# Nanobody swaps against a DUF1580 domain-containing protein

The target is a DUF1580 domain-containing protein from Planctomycetaceae.

Target sequence: MINLKTETLLTLREATERVPGSPHVSTLHRWVKHGLKGIRLESCLVGGRRVTSVEAVGRFSHAITEKVDQRLSATTNDASASFDEVAAELVRAGL

Starting nanobody, numbered sequentially along the chain: QVQLVESGGGLVQAGGSLRLSCAASGRTFSVMLMGWFRQAPGKERESVAAITARGRRTHYADSVKGRFTISRDNSKNTVYLQMNSLKPEDTAVYYCAAGLFFAGTAPKYFDYWGQGTQVTVSS

This is the structural model for those sequences.
């Protein structure tokens, strides 16, 4: 839940600059509407404009990373999947 | 808006130890990738260590493996770098950095940076 008093608000277009690869704003609209890996990008309406926050982008990234990390840990006999392996899997997941 | 402040740097003899701390402000520390970087005069800034938001995964540059340990305390909004068996080659300004996304360890993937703390290792 975005806290309008304490969080740093971003338009979805501004938020694209915080995502690696700077995806088109339509990608962030899909993350809001449909999610990625079952996780939605939090947003709200402010003056009829849809906004997110730096903090919400961080929560989104973290939740996706945890899902990927859990899946990688479950599919290897070694629970120490490399840092590079997690990063590569996040790219494949759409991050 | 995240502010990062490093401390714990100084002058130490080779073979010695130092512990660096990085205090973070803001509400997003617990969801951020954290890293330590260093830059010696005339060289590019390089990754030293990184740690994921919950601390489950760490990464170390080959030159520091076995000597340096990154850790974090999310209740204190602080990340640490324990540096043991220091060598003159470790002399640099050390930077704390934070990233919203886990994309890699290169400097370009970190969104927020501290001002740095000097570490000098004498022979």
């Amino acid at each position: 839940m975005i806290n309008l008093k304490t969080e740093t608000l971003l338009t979805l277009r501004e938020a694209t600059e915080r995502v690696p690869g700077s995806p088109h704003v339509s990608t962030l609209h899909r993350w809001v509407k449909h999610g990625l890996k079952g996780i939605r990008l939090e947003s709200c309406l402010v003056g009829g404009r849809r906004v997110t926050s730096v903090e919400a982008v961080g929560r989104f990234s973290h939740a996706i990373t945890e899902k990927v990390d859990q899946r990688l840990s479950a599919t290897t006999n070694d629970a120490s999947a490399s840092f590079d392996e997690v990063a590569a899997e996040l790219v494949r997941a759409g991050l | 808006q995240v502010q990062l402040v490093e401390s714990g740097g100084g002058l130490v003899q080779a073979g010695g130890s130092l512990r660096l701390s990085c205090a973070a402000s803001g509400r997003t520390f617990s969801v951020m990738l954290m890293g330590w970087f260093r830059q010696a005069p005339g060289k590019e800034r390089e990754s030293v260590a990184a740690i994921t938001a919950r601390g489950r995964r760490t990464h170390y540059a080959d030159s520091v493996k076995g000597r340096f340990t990154i850790s974090r305390d999310n209740s204190k909004n602080t990340v640490y770098l324990q540096m043991n068996s220091l060598k003159p080659e470790d002399t640099a300004v050390y930077y704390c950095a934070a990233g919203l996304f886990f994309a890699g360890t290169a400097p370009k993937y970190f969104d927020y940076w501290g001002q740095g703390t000097q570490v000098t290792v004498s022979s």

All structures and binding outcomes here are computed predictions, not assay measurements.

## F102L

F102L, compared with the starting design, is predicted to enhance affinity for the target. In the binder's CDR3, Phe102 lies against target Thr65, Phe83, Val86 and Leu90. Leucine keeps Phe83 and Val86, gives up Thr65 and Leu90, and reaches Ala87. A flexible aliphatic side chain may fit this hydrophobic helical surface better than a rigid ring. The mutant becomes the incumbent, the best design so far.

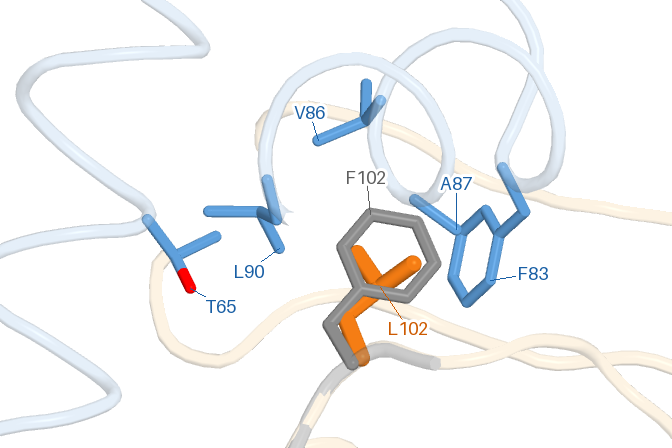
F102L, with the old side chain in gray, the new one in orange, and target Thr65, Phe83, Val86, Ala87 and Leu90 in blue. Only one of the repeated predictions is pictured each time, with dashes for its possible hydrogen bonds; the discussion ignores those that don't recur across predictions.

## R54S

Computationally, the binder carrying R54S binds favorably compared with the incumbent. Arg54 in CDR2 rests against target His62 and Glu66, whereas serine makes a hydrogen bond to Glu66. Binder Val31 also gains contact with target Arg59. A short hydroxyl side chain seems to suit the carboxylate, without the cost of ordering a long arginine. The swap is carried forward.

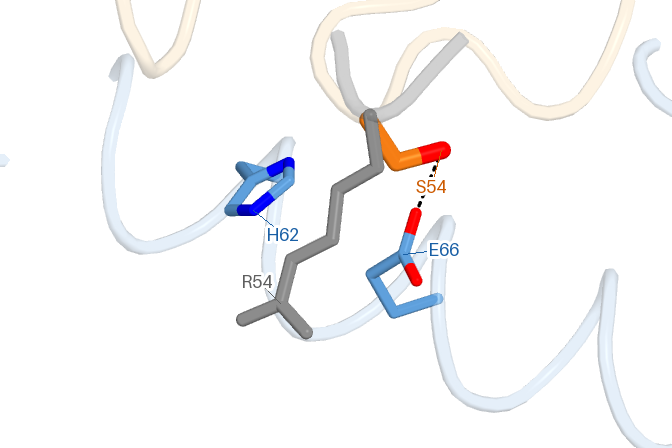
R54S with target His62 and Glu66.

## G104Y

Provided G104Y is present, the binder's hold on the target is expected to loosen sharply. Gly104 in CDR3 only grazes target Ala87, and tyrosine finds no lasting partner. Elsewhere, binder Leu100, Leu102 and Tyr109 gain contacts, but Val31 loses target Gly58 and Arg59, and Gln1 loses target Thr8. The loop may need glycine's small size or backbone freedom. Gly104 stays.

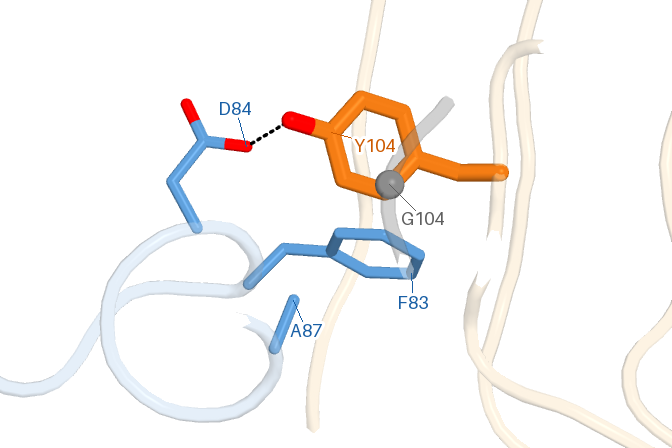
G104Y with target Phe83, Asp84 and Ala87.

## L102M

With L102M, the binder may well bind the target just as before, according to the prediction. Methionine retains leucine's contacts with target Phe83, Val86 and Ala87 and extends to Leu90, while binder Gln1 loses target Thr8. Both side chains are flexible and hydrophobic, and the extra reach brings no evident benefit. The incumbent keeps Leu102.

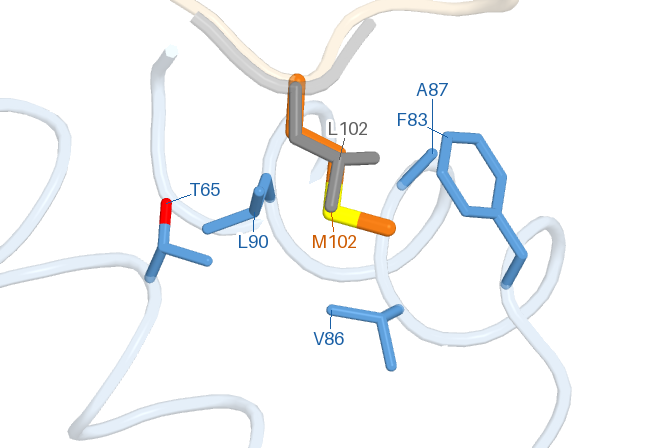
L102M with target Thr65, Phe83, Val86, Ala87 and Leu90.

## A103V

A103V on the binder: predicted binding is up against the incumbent. Alanine and valine at this CDR3 position both touch Pro20 in a target loop, and valine probably covers more of the nonpolar ring. Binder Arg57 also gains a hydrogen bond to the backbone of target Ala79. The mutant is the new incumbent, carrying F102L, R54S and A103V.

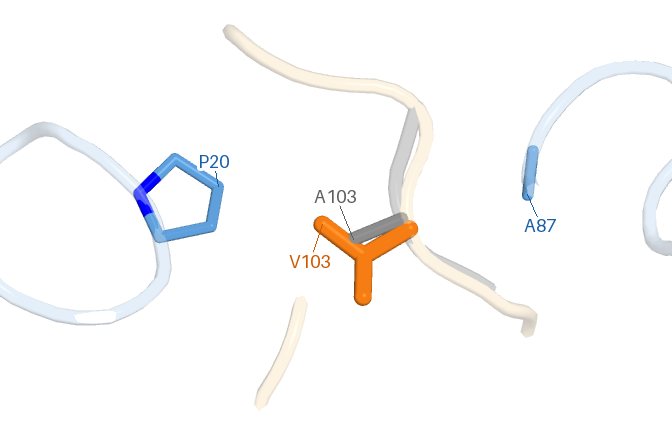
A103V with target Pro20 and Ala87.

## V31L

V31L, compared with the incumbent, is predicted to reduce affinity for the target. Val31 in CDR1 sits against Gly58, Arg59 and His62 on a target helix, and leucine loses Gly58. Binder Ser54 loses its hydrogen bond to target Glu66 and binder Leu100 leaves target Val54, although Arg57 gains a bond to the target's Ala81 backbone. The longer side chain may prevent a close approach to the helix. Val31 stays.

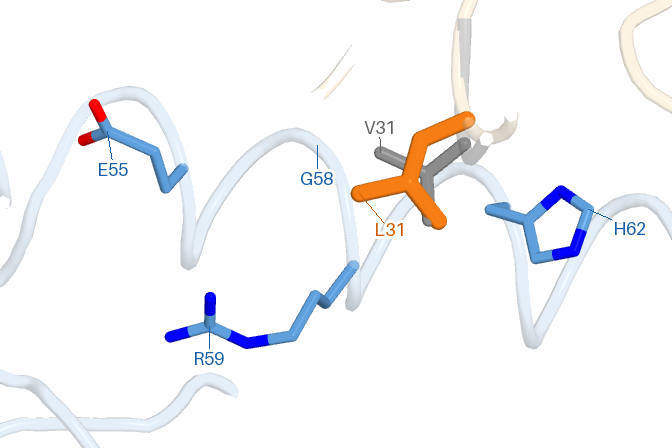
V31L with target Glu55, Gly58, Arg59 and His62.

## A53G

Computationally, the binder carrying A53G binds comparably to the incumbent. Ala53 in CDR2 leans on target His62, which glycine only brushes. The methyl group apparently contributes little, but removing it gains nothing, so Ala53 stays.

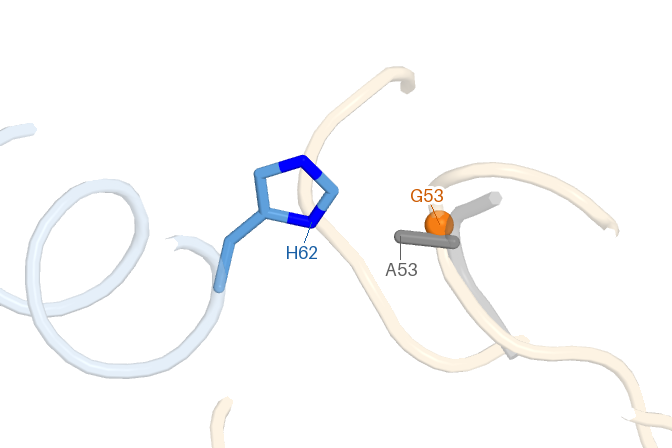
A53G with target His62.

## L102I

Provided L102I is present, the binder's predicted hold on the target loosens greatly. Isoleucine keeps target Phe83 and Ala87 but loses Val86. Binder Val31 loses target Arg59 and Ser54 loses its bond to target Glu66, while Arg57 gains one to the target's Ala81 backbone. Phenylalanine, leucine and methionine all reach Val86 and are unbranched at the beta carbon, so isoleucine's branch near the backbone is a plausible cause. Leu102 is retained.

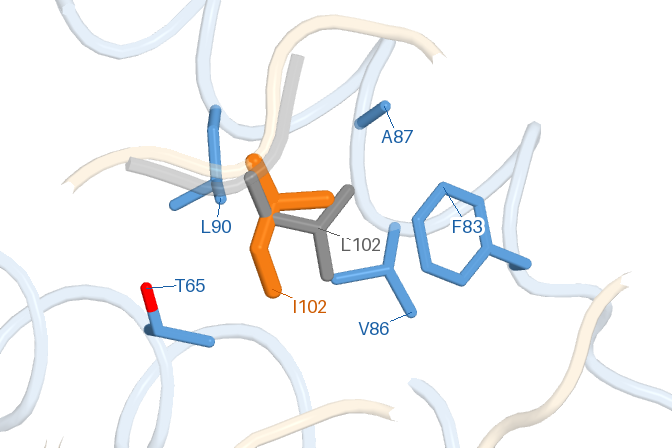
L102I with target Thr65, Phe83, Val86, Ala87 and Leu90.

## S30D

With S30D, the binder is expected to bind the target much as before. Serine and aspartate at this CDR1 position both make only glancing contact with target His62, so the added charge seems to have no close partner. The swap is not kept.

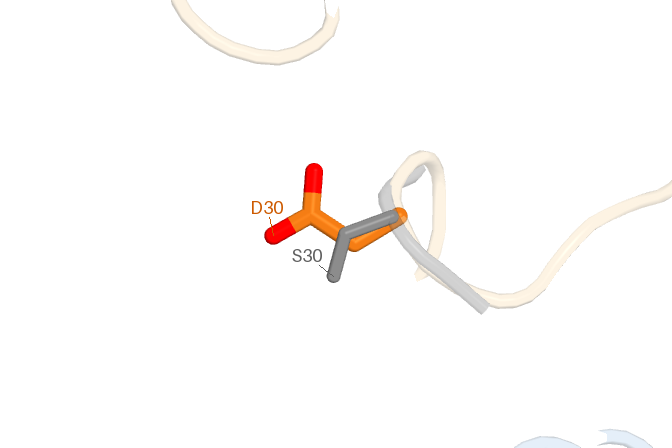
Close-up of S30D.

## R27T

R27T on the binder: computed binding is flat against the incumbent. Arg27 in CDR1 lies against target Thr6. Threonine gives that up and just skims target Glu55, which suggests that the Thr6 contact is dispensable. The incumbent is unchanged.

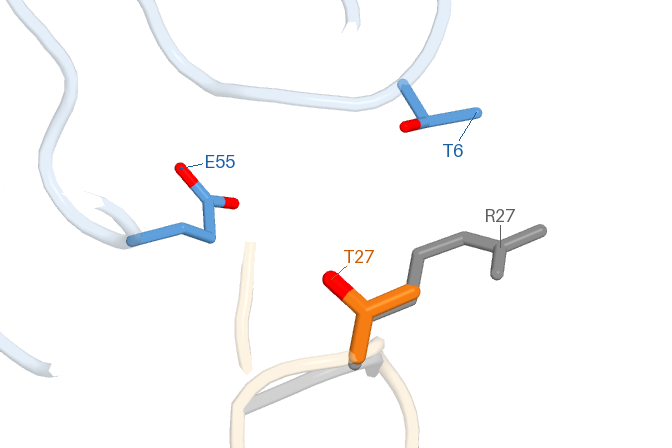
R27T with target Thr6 and Glu55.

## A50M

A50M, compared with the incumbent, is predicted to preserve affinity for the target. Alanine and methionine at this CDR2 position both contact target Phe83. There appears to be room for the larger side chain, but it finds no new partner. Ala50 stays.

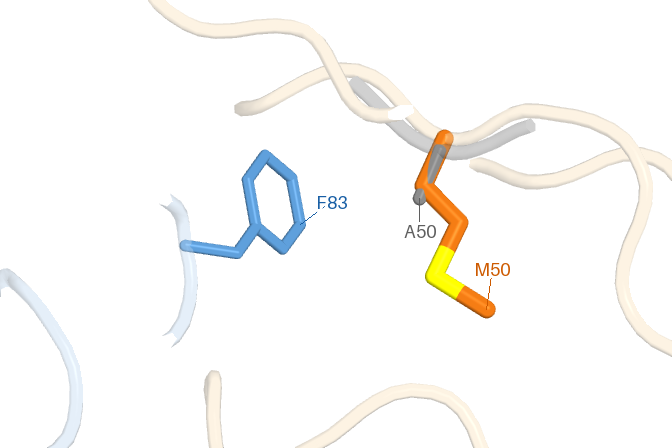
A50M with target Phe83.

## F101L

Computationally, the binder carrying F101L binds very unfavorably compared with the incumbent. Phe101 in CDR3 spans target Val19, Pro20, Val57, Ser61 and Leu95. Leucine no longer reaches Val57 or Leu95, and binder Arg57 loses its bond to the target's Ala79 backbone. The broad ring probably fills a mostly hydrophobic site that leucine leaves partly empty. Phe101 is retained.

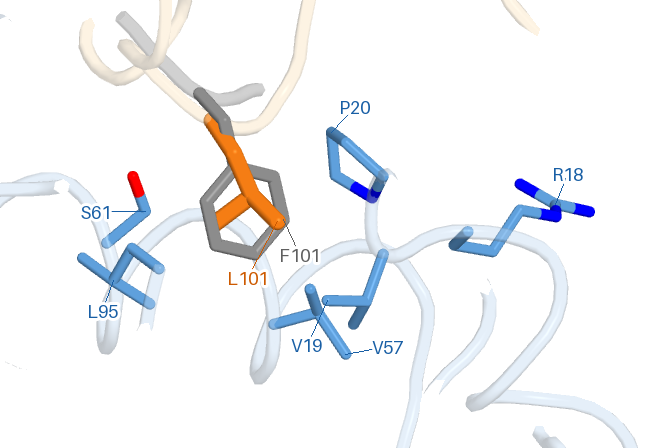
F101L with target Arg18, Val19, Pro20, Val57, Ser61 and Leu95.

## L100Y

Provided L100Y is present, the modelled hold on the target loosens severely. Leu100 in CDR3 touches target Val54 and hydrogen-bonds through its backbone to target Ser61. Tyrosine keeps both and adds Gly58, and binder Arg57 gains a bond to the target's Ala81 backbone. These contacts do not explain the drop, though a bulky ring with a polar tip may sit poorly against the helix. Leu100 stays.

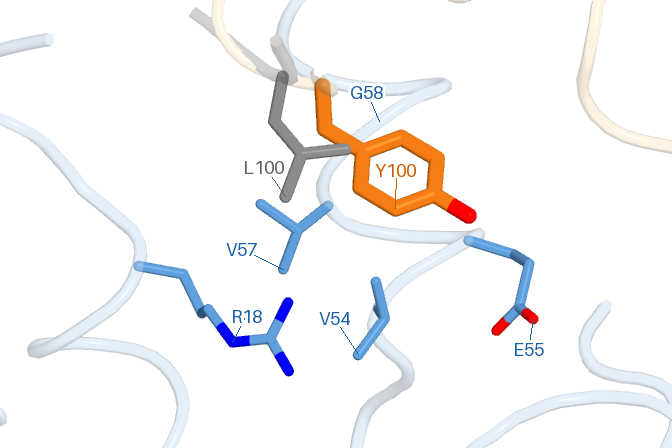
L100Y with target Arg18, Val54, Glu55, Val57 and Gly58.

## S30T

With S30T, the prediction is that the binder binds the target about as before. The faint contact between binder Ser30 and target His62 disappears, and threonine forms no steady replacement. Together with S30D, this suggests that the position is peripheral. The swap is dropped.

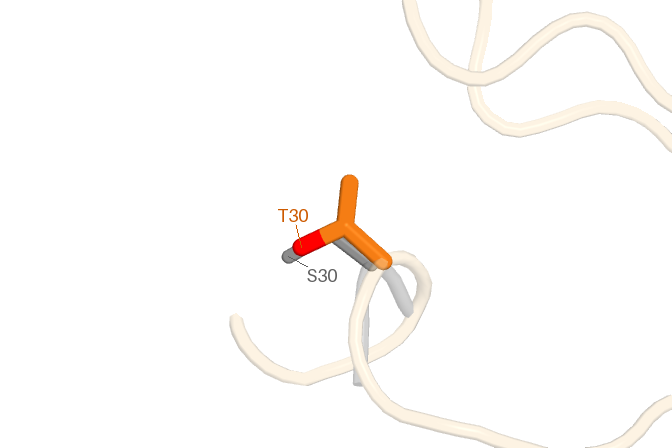
Close-up of S30T.

## T58L

T58L on the binder: predicted binding is level with the incumbent. Threonine and leucine at this CDR2 position both scarcely reach target Phe83, so the added hydrophobic surface probably goes unused. Thr58 stays.

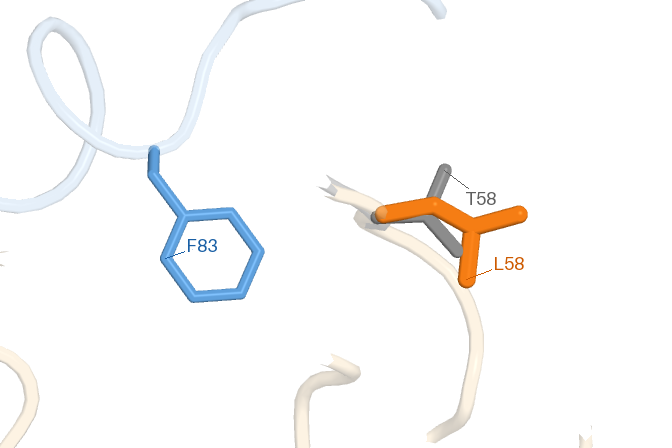
T58L with target Phe83.

## L33M

L33M, compared with the incumbent, is predicted to lower affinity for the target. Leucine and methionine at this CDR1 position each only graze target Phe83, but in the mutant, binder Ser54 loses its hydrogen bond to target Glu66. The effect may be indirect, with Leu33 helping to position the neighboring loops. The swap is not carried forward.

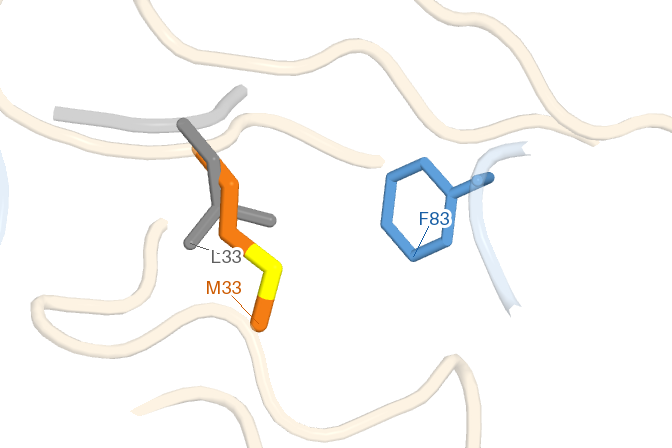
L33M with target Phe83.

## S54Y

Computationally, the binder carrying S54Y binds unfavorably compared with the incumbent. Tyrosine lies against target His62 and Glu66 and hydrogen-bonds to His62, but serine's bond to Glu66 is gone. Like arginine, it touches more of the target than serine and fares worse, suggesting that this spot prefers a small donor to Glu66. Ser54 stays.

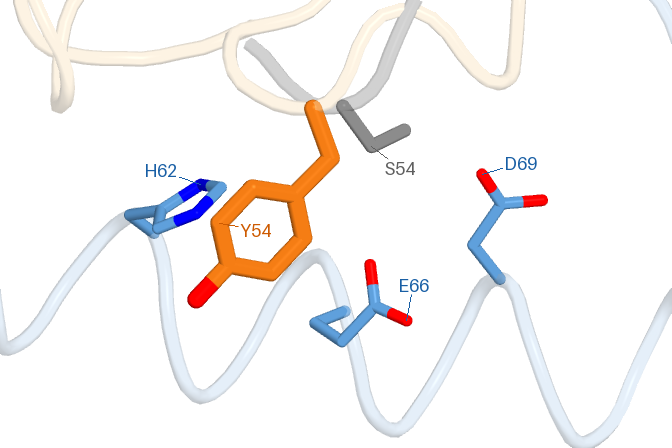
S54Y with target His62, Glu66 and Asp69.

## The resulting design

The best design overall carries F102L, R54S and A103V. It is predicted to bind far better than the starting nanobody, and its modelled interface is confident.

Final sequence: QVQLVESGGGLVQAGGSLRLSCAASGRTFSVMLMGWFRQAPGKERESVAAITASGRRTHYADSVKGRFTISRDNSKNTVYLQMNSLKPEDTAVYYCAAGLFLVGTAPKYFDYWGQGTQVTVSS

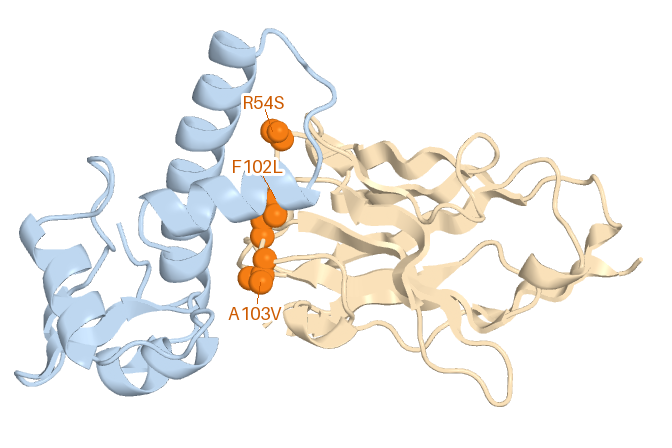
The whole final complex, with the target in pale blue, the binder in pale orange and the side chains that differ from the start as orange spheres.

## What this target wants from a binder

The predictions favor a hydrophobic CDR3 with a particular shape at each position. Leu100 suits target Val54, and the ring of Phe101 suits the site lined by target Val19, Pro20, Val57, Ser61 and Leu95. Position 102 prefers leucine or methionine against target Phe83, Val86 and Ala87, and position 103 prefers valine to alanine against target Pro20.

In CDR1 and CDR2, they favor compact side chains along the target's helix: Val31 against Gly58, Arg59 and His62, and Ser54 bonded to Glu66. Binder Arg56 forms salt bridges with target Glu66 and Asp69, while Arg57 pairs with Asp69 and hydrogen-bonds to Ser73 and the backbone of Asp78 and Ala79. These arginines look important, but neither is tested by a swap. The swaps at binder positions 27, 30, 50, 53 and 58 make little predicted difference.

The largest predicted losses come from tyrosine at 100 or 104, leucine at 101 and isoleucine at 102. Leucine at 31, methionine at 33 and tyrosine at 54 are also disfavored. Throughout, fit appears to matter more than simply touching more of the target.